Binding a DUF6922 domain-containing protein from Capnocytophaga

How can a small helical protein cover exposed oily side chains while accommodating the charges beside them? That is the problem posed by this site on a DUF6922 domain-containing protein from Capnocytophaga, where isoleucine, leucine and tryptophan lie among arginines and acidic residues. All structures and changes in binding described here are computed, and none is measured.

The target, possibly one domain of a longer protein: MLPELEKIKGVPPSAIILRELKKSAIELEQFLKDTALSLPSLDQITPKISNLLAQKFGTTPDYFLKLQEYYNKKSALDKLPKPKPDVSKISRILFWDTNFDQIDWIKSKKAVVRRVFERGSPQEKEVILTFYGKEEVIKLLNELHQKLTNENLKNLPEYSIPITFRSIQSVK

The starting 72-residue minibinder: SPYSPRQLEWIREFEELFAEIMAFYSGIPSEPAARELQERFLRILRSGDREEFERFMRKLREALDADIAAAQ

A model of the two together, with the target as the first chain:
Amino acid sequence: MLPELEKIKGVPPSAIILRELKKSAIELEQFLKDTALSLPSLDQITPKISNLLAQKFGTTPDYFLKLQEYYNKKSALDKLPKPKPDVSKISRILFWDTNFDQIDWIKSKKAVVRRVFERGSPQEKEVILTFYGKEEVIKLLNELHQKLTNENLKNLPEYSIPITFRSIQSVK
Amino acid sequence: SPYSPRQLEWIREFEELFAEIMAFYSGIPSEPAARELQERFLRILRSGDREEFERFMRKLREALDADIAAAQ
């Protein structure tokens, strides 16, 4: 009936409750009235509320309490400043085509490494090496070099030379 | 001239902004970065797409102005 907690860690408890109400064709307003709960309390699960929901949905008494604890942990982590390089040493013009202040430097690592090593200054390359680590950057550049060598040599524009190839040499 | 009056206006606008970019960064980040901007401008100039030109110029101006502000 309800998913295993491991599969839904970080999902708001309200989202799970609303999904189950929809499956059971129960109106939210009627559910809140019948349980004497408020809408905000569906994301502020107490032990007492967890027991009540467990009886309603046929779960262990702590199912919703644990879901709340996982959601709280994820919410706290999401509010922490995401790691970023020394952006004061990276020219915004290198990333003119995107929202610089919104770059997720961890999620976009591969794209960032490619852009900086294709078009960046030596100083910007050093900032990126410091942030991601030399071993990781070399790994990513080697992966990009293999793709560019196979595809771009066949279709290389007359006036272009693979910047990734030169970037790999500059790292070493 | 080989350019239309609109093309000449766009060339003047881009050259002025590009000169500001090159002056602020002292040719940094690199020749490939500068070339990418010039090649993108030439593509826009050939297409004649006014919306793309205005977006391109705005994004460059925003990036430059933000870096100038951060340097102060």

At the outset, the binder's second and third helices surround target Trp96, while its first and third meet target Ile93. Each candidate carries substitutions in the binder and is compared with the parent, the best design up to that point.

In which direction does p.Lys59Asp push predicted binding?

Result: Sharply downward. Binder Lys59, in the third helix, rests against target Trp96, whereas with aspartate no reliable complex emerges. A short acidic side chain probably covers the indole ring poorly, and nearby target Asp97 may repel it. The starting design remains the parent.

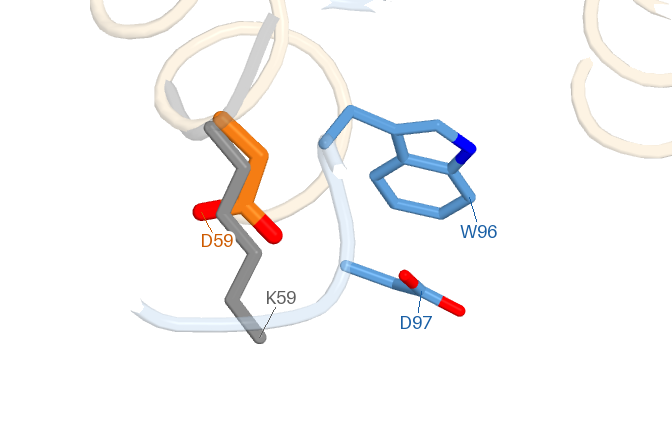
p.Lys59Asp near target Trp96 and Asp97, with the old side chain gray, the new one orange and target residues blue. Each close-up shows one of several predicted models, with close polar atoms joined by dashes; some don't hold up in repeat predictions, and the text doesn't count them.

Does p.Tyr25Glu/p.Ile28Ser/p.Pro29Leu/p.Pro32Glu move the expected affinity up or down?

Result: Up, and this candidate becomes the parent. In the first helix, Tyr25 lies against target Ser91 and Ile93; its replacement, glutamate, hydrogen-bonds to Ser91 and still touches Ile93. In the following loop, Leu29 keeps proline's contact with target Ile93 but gives up Gly120. Binder positions 28 and 32 only graze the target, before and after.

The binder also resettles, bringing its Ala63 against target Trp96 and its Asp67 into a hydrogen bond with Ser91. Better polar pairing may help, but no single substitution can be credited.

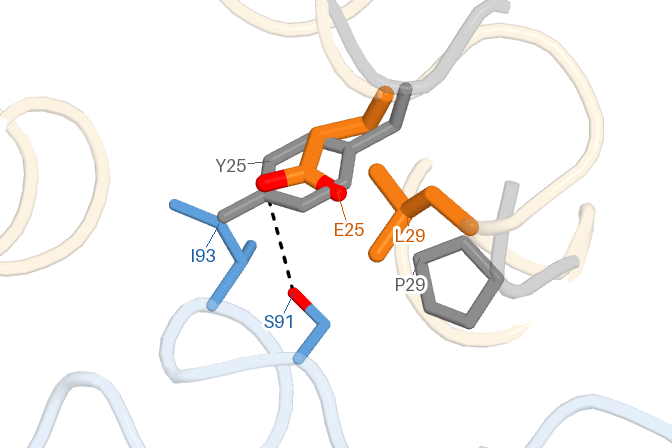
p.Tyr25Glu and p.Pro29Leu beside target Ser91 and Ile93.

What is the predicted consequence of p.Ser1Asp/p.Phe18Tyr/p.Leu29Phe/p.Leu64Ile for binding?

Result: Decline, and a steep one. In the parent, binder Leu29 leans on target Ile93, Leu64 brushes it, and Ser1 and Phe18 make no lasting contact. The candidate cannot be placed dependably on the target. Crowding by phenylalanine or disturbed packing between the binder's helices could be responsible, but these possibilities cannot be separated.

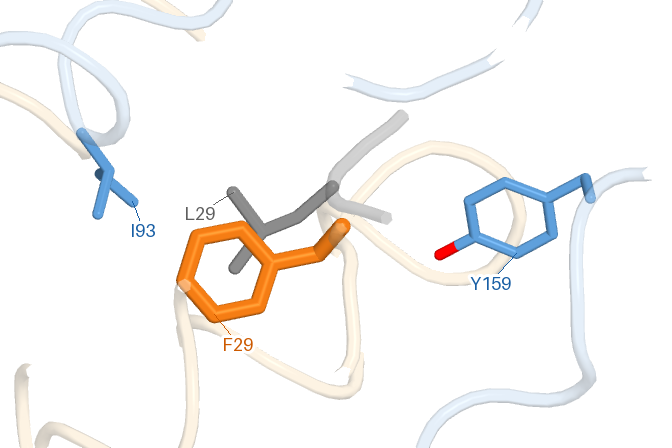
p.Leu29Phe with target Ile93 and Tyr159.

Is it true that p.Leu37Ile leaves computed binding unaffected?

Result: Yes, essentially. At this position in the binder's second helix, both side chains sit against target Trp96. They are equally large and similarly oily, so the ring appears to tolerate the different branching. With nothing gained, the parent keeps leucine.

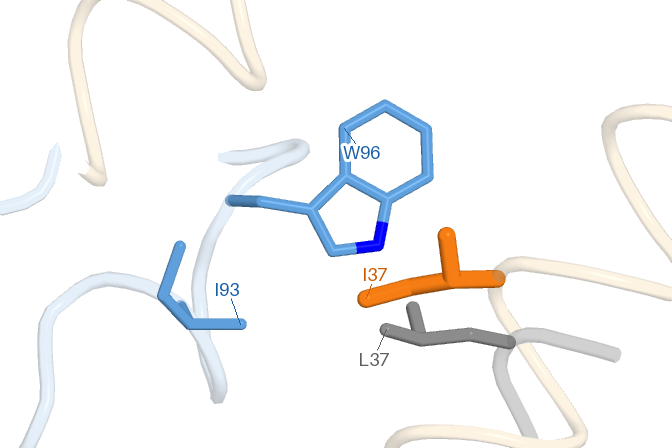
p.Leu37Ile near target Ile93 and Trp96.

Briefly, what is p.Ala33Leu expected to do to binding?

Result: Improve it, so the leucine is carried forward. Binder Ala33, early in the second helix, only skims target Arg119, whereas leucine reaches Ile93 and Leu94. The binder adjusts its position, and its Glu36 gains a salt bridge to target Arg115. The larger side chain plausibly shields a hydrophobic patch that alanine is too short to cover.

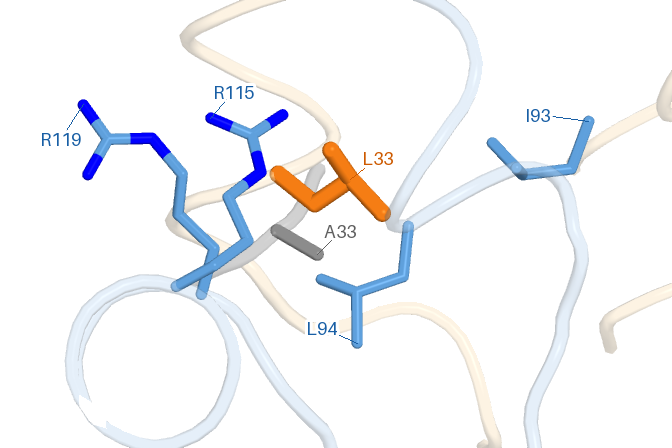
p.Ala33Leu among target Ile93, Leu94, Arg115 and Arg119.

After p.Lys59Trp, how well is the binder predicted to bind?

Result: Probably far less well than before. Binder Lys59 still lies along target Trp96 in the parent, and replacing it leaves no trustworthy bound arrangement. Two indoles can stack in principle, but this one may be too bulky and rigid. The outcomes with aspartate and tryptophan together suggest that lysine's slender chain, its positive charge, or both suit this spot.

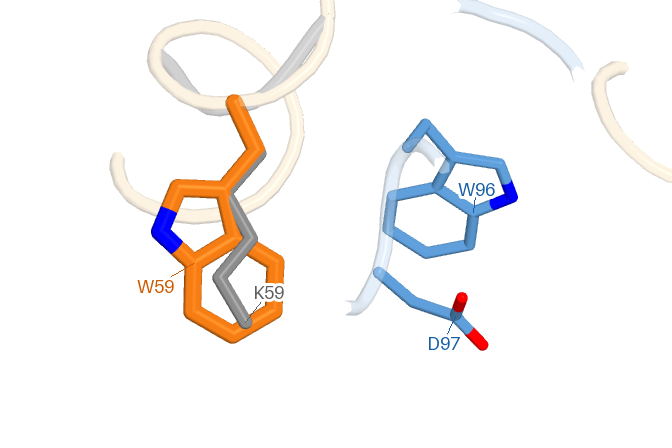
p.Lys59Trp overlaid on the parent complex near target Trp96 and Asp97.

Which way does p.Leu60Ala push modelled binding?

Result: Downward. Leu60, in the binder's third helix, presses against target Trp96. Alanine loses that contact and merely grazes Ile93 as the binder changes position. Trimming the side chain to a methyl group likely removes part of the hydrophobic wall around the indole.

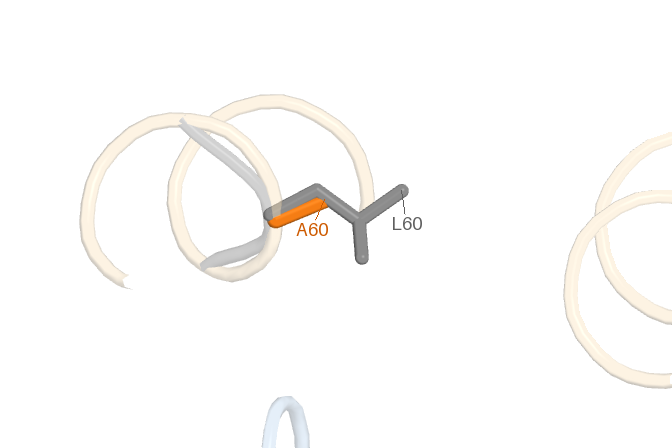
p.Leu60Ala, with no target residue close enough to be drawn.

Would p.Leu37Val raise or lower the predicted affinity?

Result: Lower it. Binder Leu37 fits against target Trp96, but valine hardly reaches the ring, and the binder sits differently. Isoleucine branches at the same carbon as valine and is tolerated, so the missing carbon is a likelier cause than the branching.

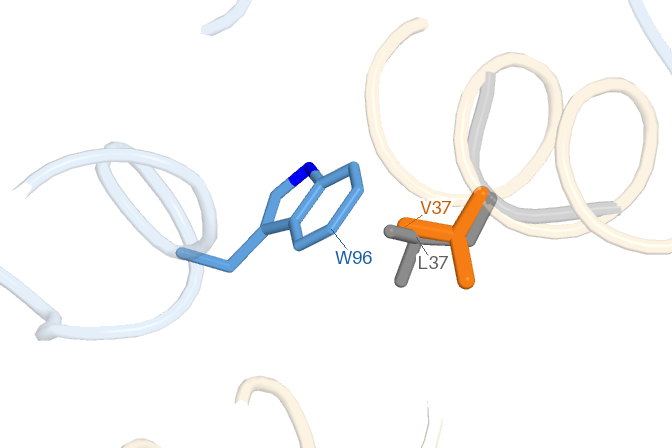
p.Leu37Val beside target Trp96.

What verdict describes the computed effect of p.Asp67Trp on binding?

Result: Decline. Asp67, late in the binder's third helix, hydrogen-bonds to target Ser91 and to the backbone of Arg92. Tryptophan lies across Ser91, Arg92 and Ile93 but keeps neither bond. As the binder moves, its Glu25 leaves target Ile93, its Ala63 leaves Arg92, and its Glu36 loses the salt bridge to Arg115. Added bulk seems a poor trade for polar anchoring.

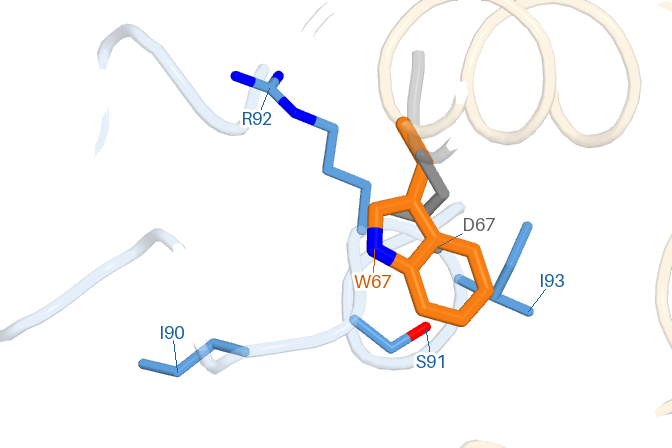
p.Asp67Trp alongside target Ile90, Ser91, Arg92 and Ile93.

Is predicted binding unchanged by p.Glu25Pro/p.Glu32Arg/p.Phe56Tyr/p.Ala66Glu?

Result: No, it drops greatly. In the parent, binder Glu25 hydrogen-bonds to target Ser91, Glu32 lies against Arg119, Phe56 against Trp96 and Ala66 against Arg92. The candidate yields no credible complex to compare. Proline could distort the first helix, and arginine at 32 could be repelled by target Arg119, but neither is tested alone.

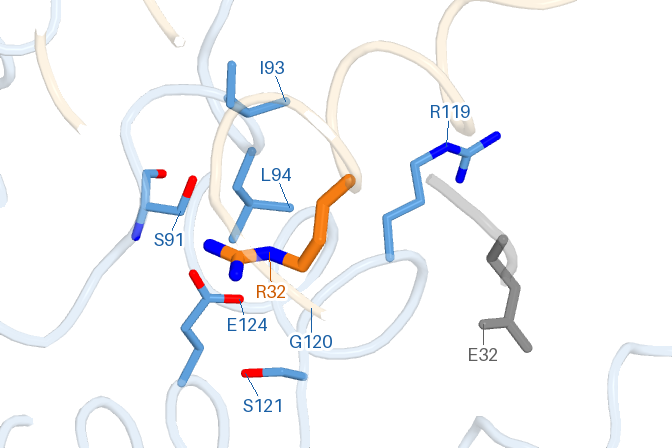
p.Glu32Arg overlaid on the parent complex, with target residues including Arg119, Gly120, Ser121 and Glu124.

In short, how does p.Leu37Gly affect expected binding?

Result: It impairs it severely. Glycine has no side chain to replace binder Leu37 against target Trp96, and the binder's placement becomes uncertain. Glycine may also loosen the helix. The outcomes at this position follow size: isoleucine holds level, valine falls and glycine falls much further.

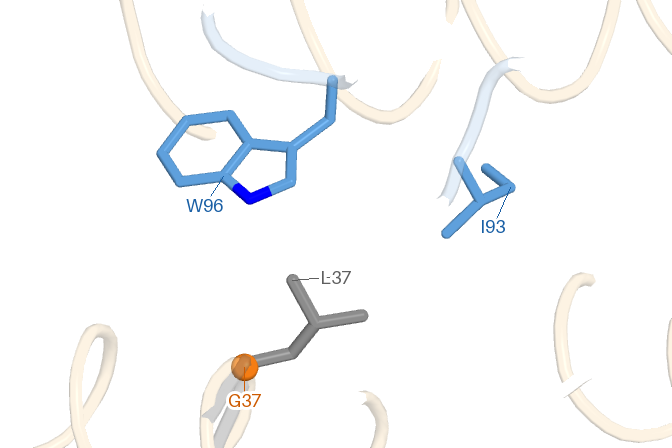
p.Leu37Gly overlaid on the parent complex near target Ile93 and Trp96.

With p.Ser30Asn, how well is the binder expected to bind?

Result: Probably about as well as before. Ser30, in a binder loop, hydrogen-bonds to the backbone of target Arg119. Asparagine touches Arg119 and Gly120 and bonds to the Gly120 backbone instead. In the altered arrangement, binder Arg40 and Lys59 form salt bridges with target Asp97, while binder Glu25 and Leu29 part from Ile93. Gains and losses appear to cancel, and serine stays.

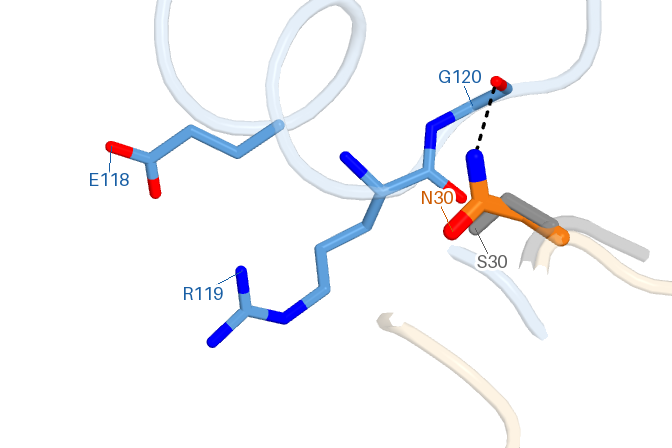
p.Ser30Asn beside target Glu118, Arg119 and Gly120.

In which direction does p.Met22Arg move computed binding?

Result: Upward, making this candidate the parent. Neither methionine nor arginine at this first-helix position holds a persistent contact with the target. The binder shifts, and its Leu29 loses touch with target Ile93. The contacts do not explain the gain.

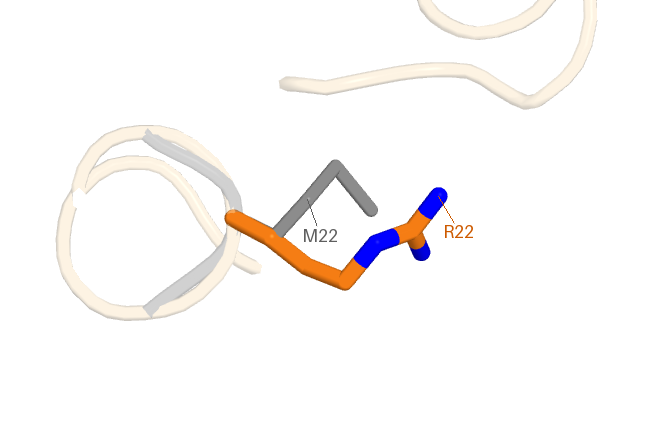
p.Met22Arg, with no target residue close enough to be drawn.

Does p.Leu8Met/p.Glu32His/p.Gln38Phe/p.Asp67Gln send the predicted affinity up or down?

Result: Far down. Binder position 8 stays off the interface, His32 touches target Arg119 as glutamate does, and Phe38 finds a new contact with target Phe165. Gln67 retains aspartate's bond to the Arg92 backbone but loses the one to Ser91. Binder Glu36 also loses its salt bridge to target Arg115. Removing acids from an arginine-rich site may be costly, though the blame cannot be divided.

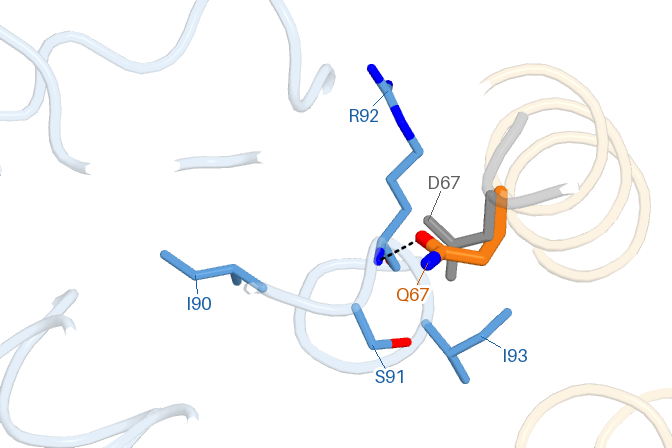
p.Asp67Gln alongside target Ile90, Ser91, Arg92 and Ile93.

Summed up, what does p.Glu36Phe/p.Gln38Ala/p.Lys59Arg/p.Ala66Glu do to modelled binding?

Result: Decline, by a wide margin. Binder Glu36 forms salt bridges with target Arg115 and Arg119; phenylalanine forfeits them and lies against Trp96 and Arg119. Binder position 38 remains out of contact, and Arg59 keeps lysine's contact with target Trp96 while adding Asp97. Glu66, replacing an alanine that touches target Arg92, forms a salt bridge with it but approaches the like-charged Asp101. Binder Glu32 leaves Arg119. Lost charge pairing and new repulsion are plausible causes, neither of them isolated.

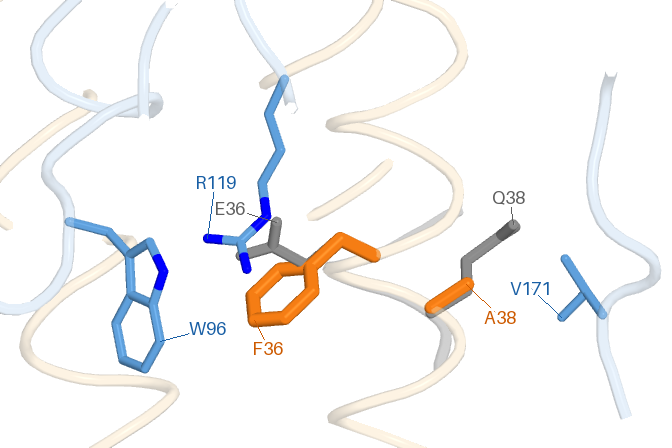
p.Glu36Phe and p.Gln38Ala with target Trp96, Arg119 and Val171.

The best design overall carries p.Met22Arg/p.Tyr25Glu/p.Ile28Ser/p.Pro29Leu/p.Pro32Glu/p.Ala33Leu. It is predicted to bind far better than the starting design, with a confidently modelled interface.

Its sequence: SPYSPRQLEWIREFEELFAEIRAFESGSLSEELARELQERFLRILRSGDREEFERFMRKLREALDADIAAAQ

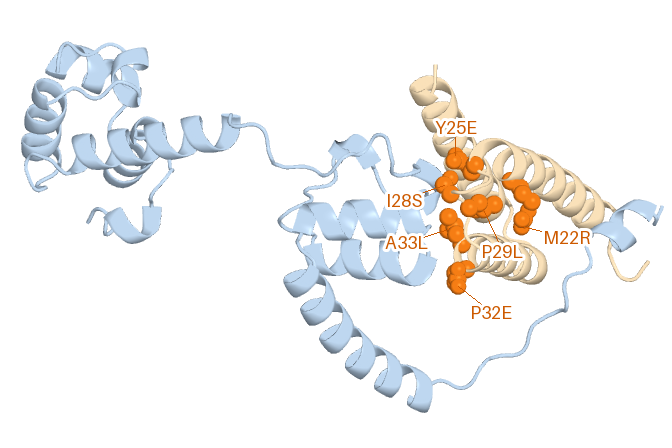
The final complex, with the target pale blue, the binder pale orange and side chains that differ from the start as orange spheres.

What does this target want from a binder? The predictions favor a close-fitting hydrophobic center. Around target Trp96, that means leucine or isoleucine at binder position 37, leucine at 60 and lysine at 59, with Arg40 and Phe56 completing the enclosure. Over target Ile93 and Leu94 they favor leucine at 33, with binder Ile21 and Ala63 also meeting Ile93.

At the rim, the favored designs supply polar partners: binder Glu25 and Asp67 for target Ser91, Asp67 also for the Arg92 backbone, and Glu36 for Arg115 and Arg119, although the case for the glutamates rests on combined substitutions. Serine or asparagine at 30 can bond to the target backbone, and arginine at 22 is favored for reasons unknown. The predictions argue against shrinking positions 37 or 60, putting aspartate or tryptophan at 59, and exchanging the hydrogen bonds of Asp67 for aromatic bulk.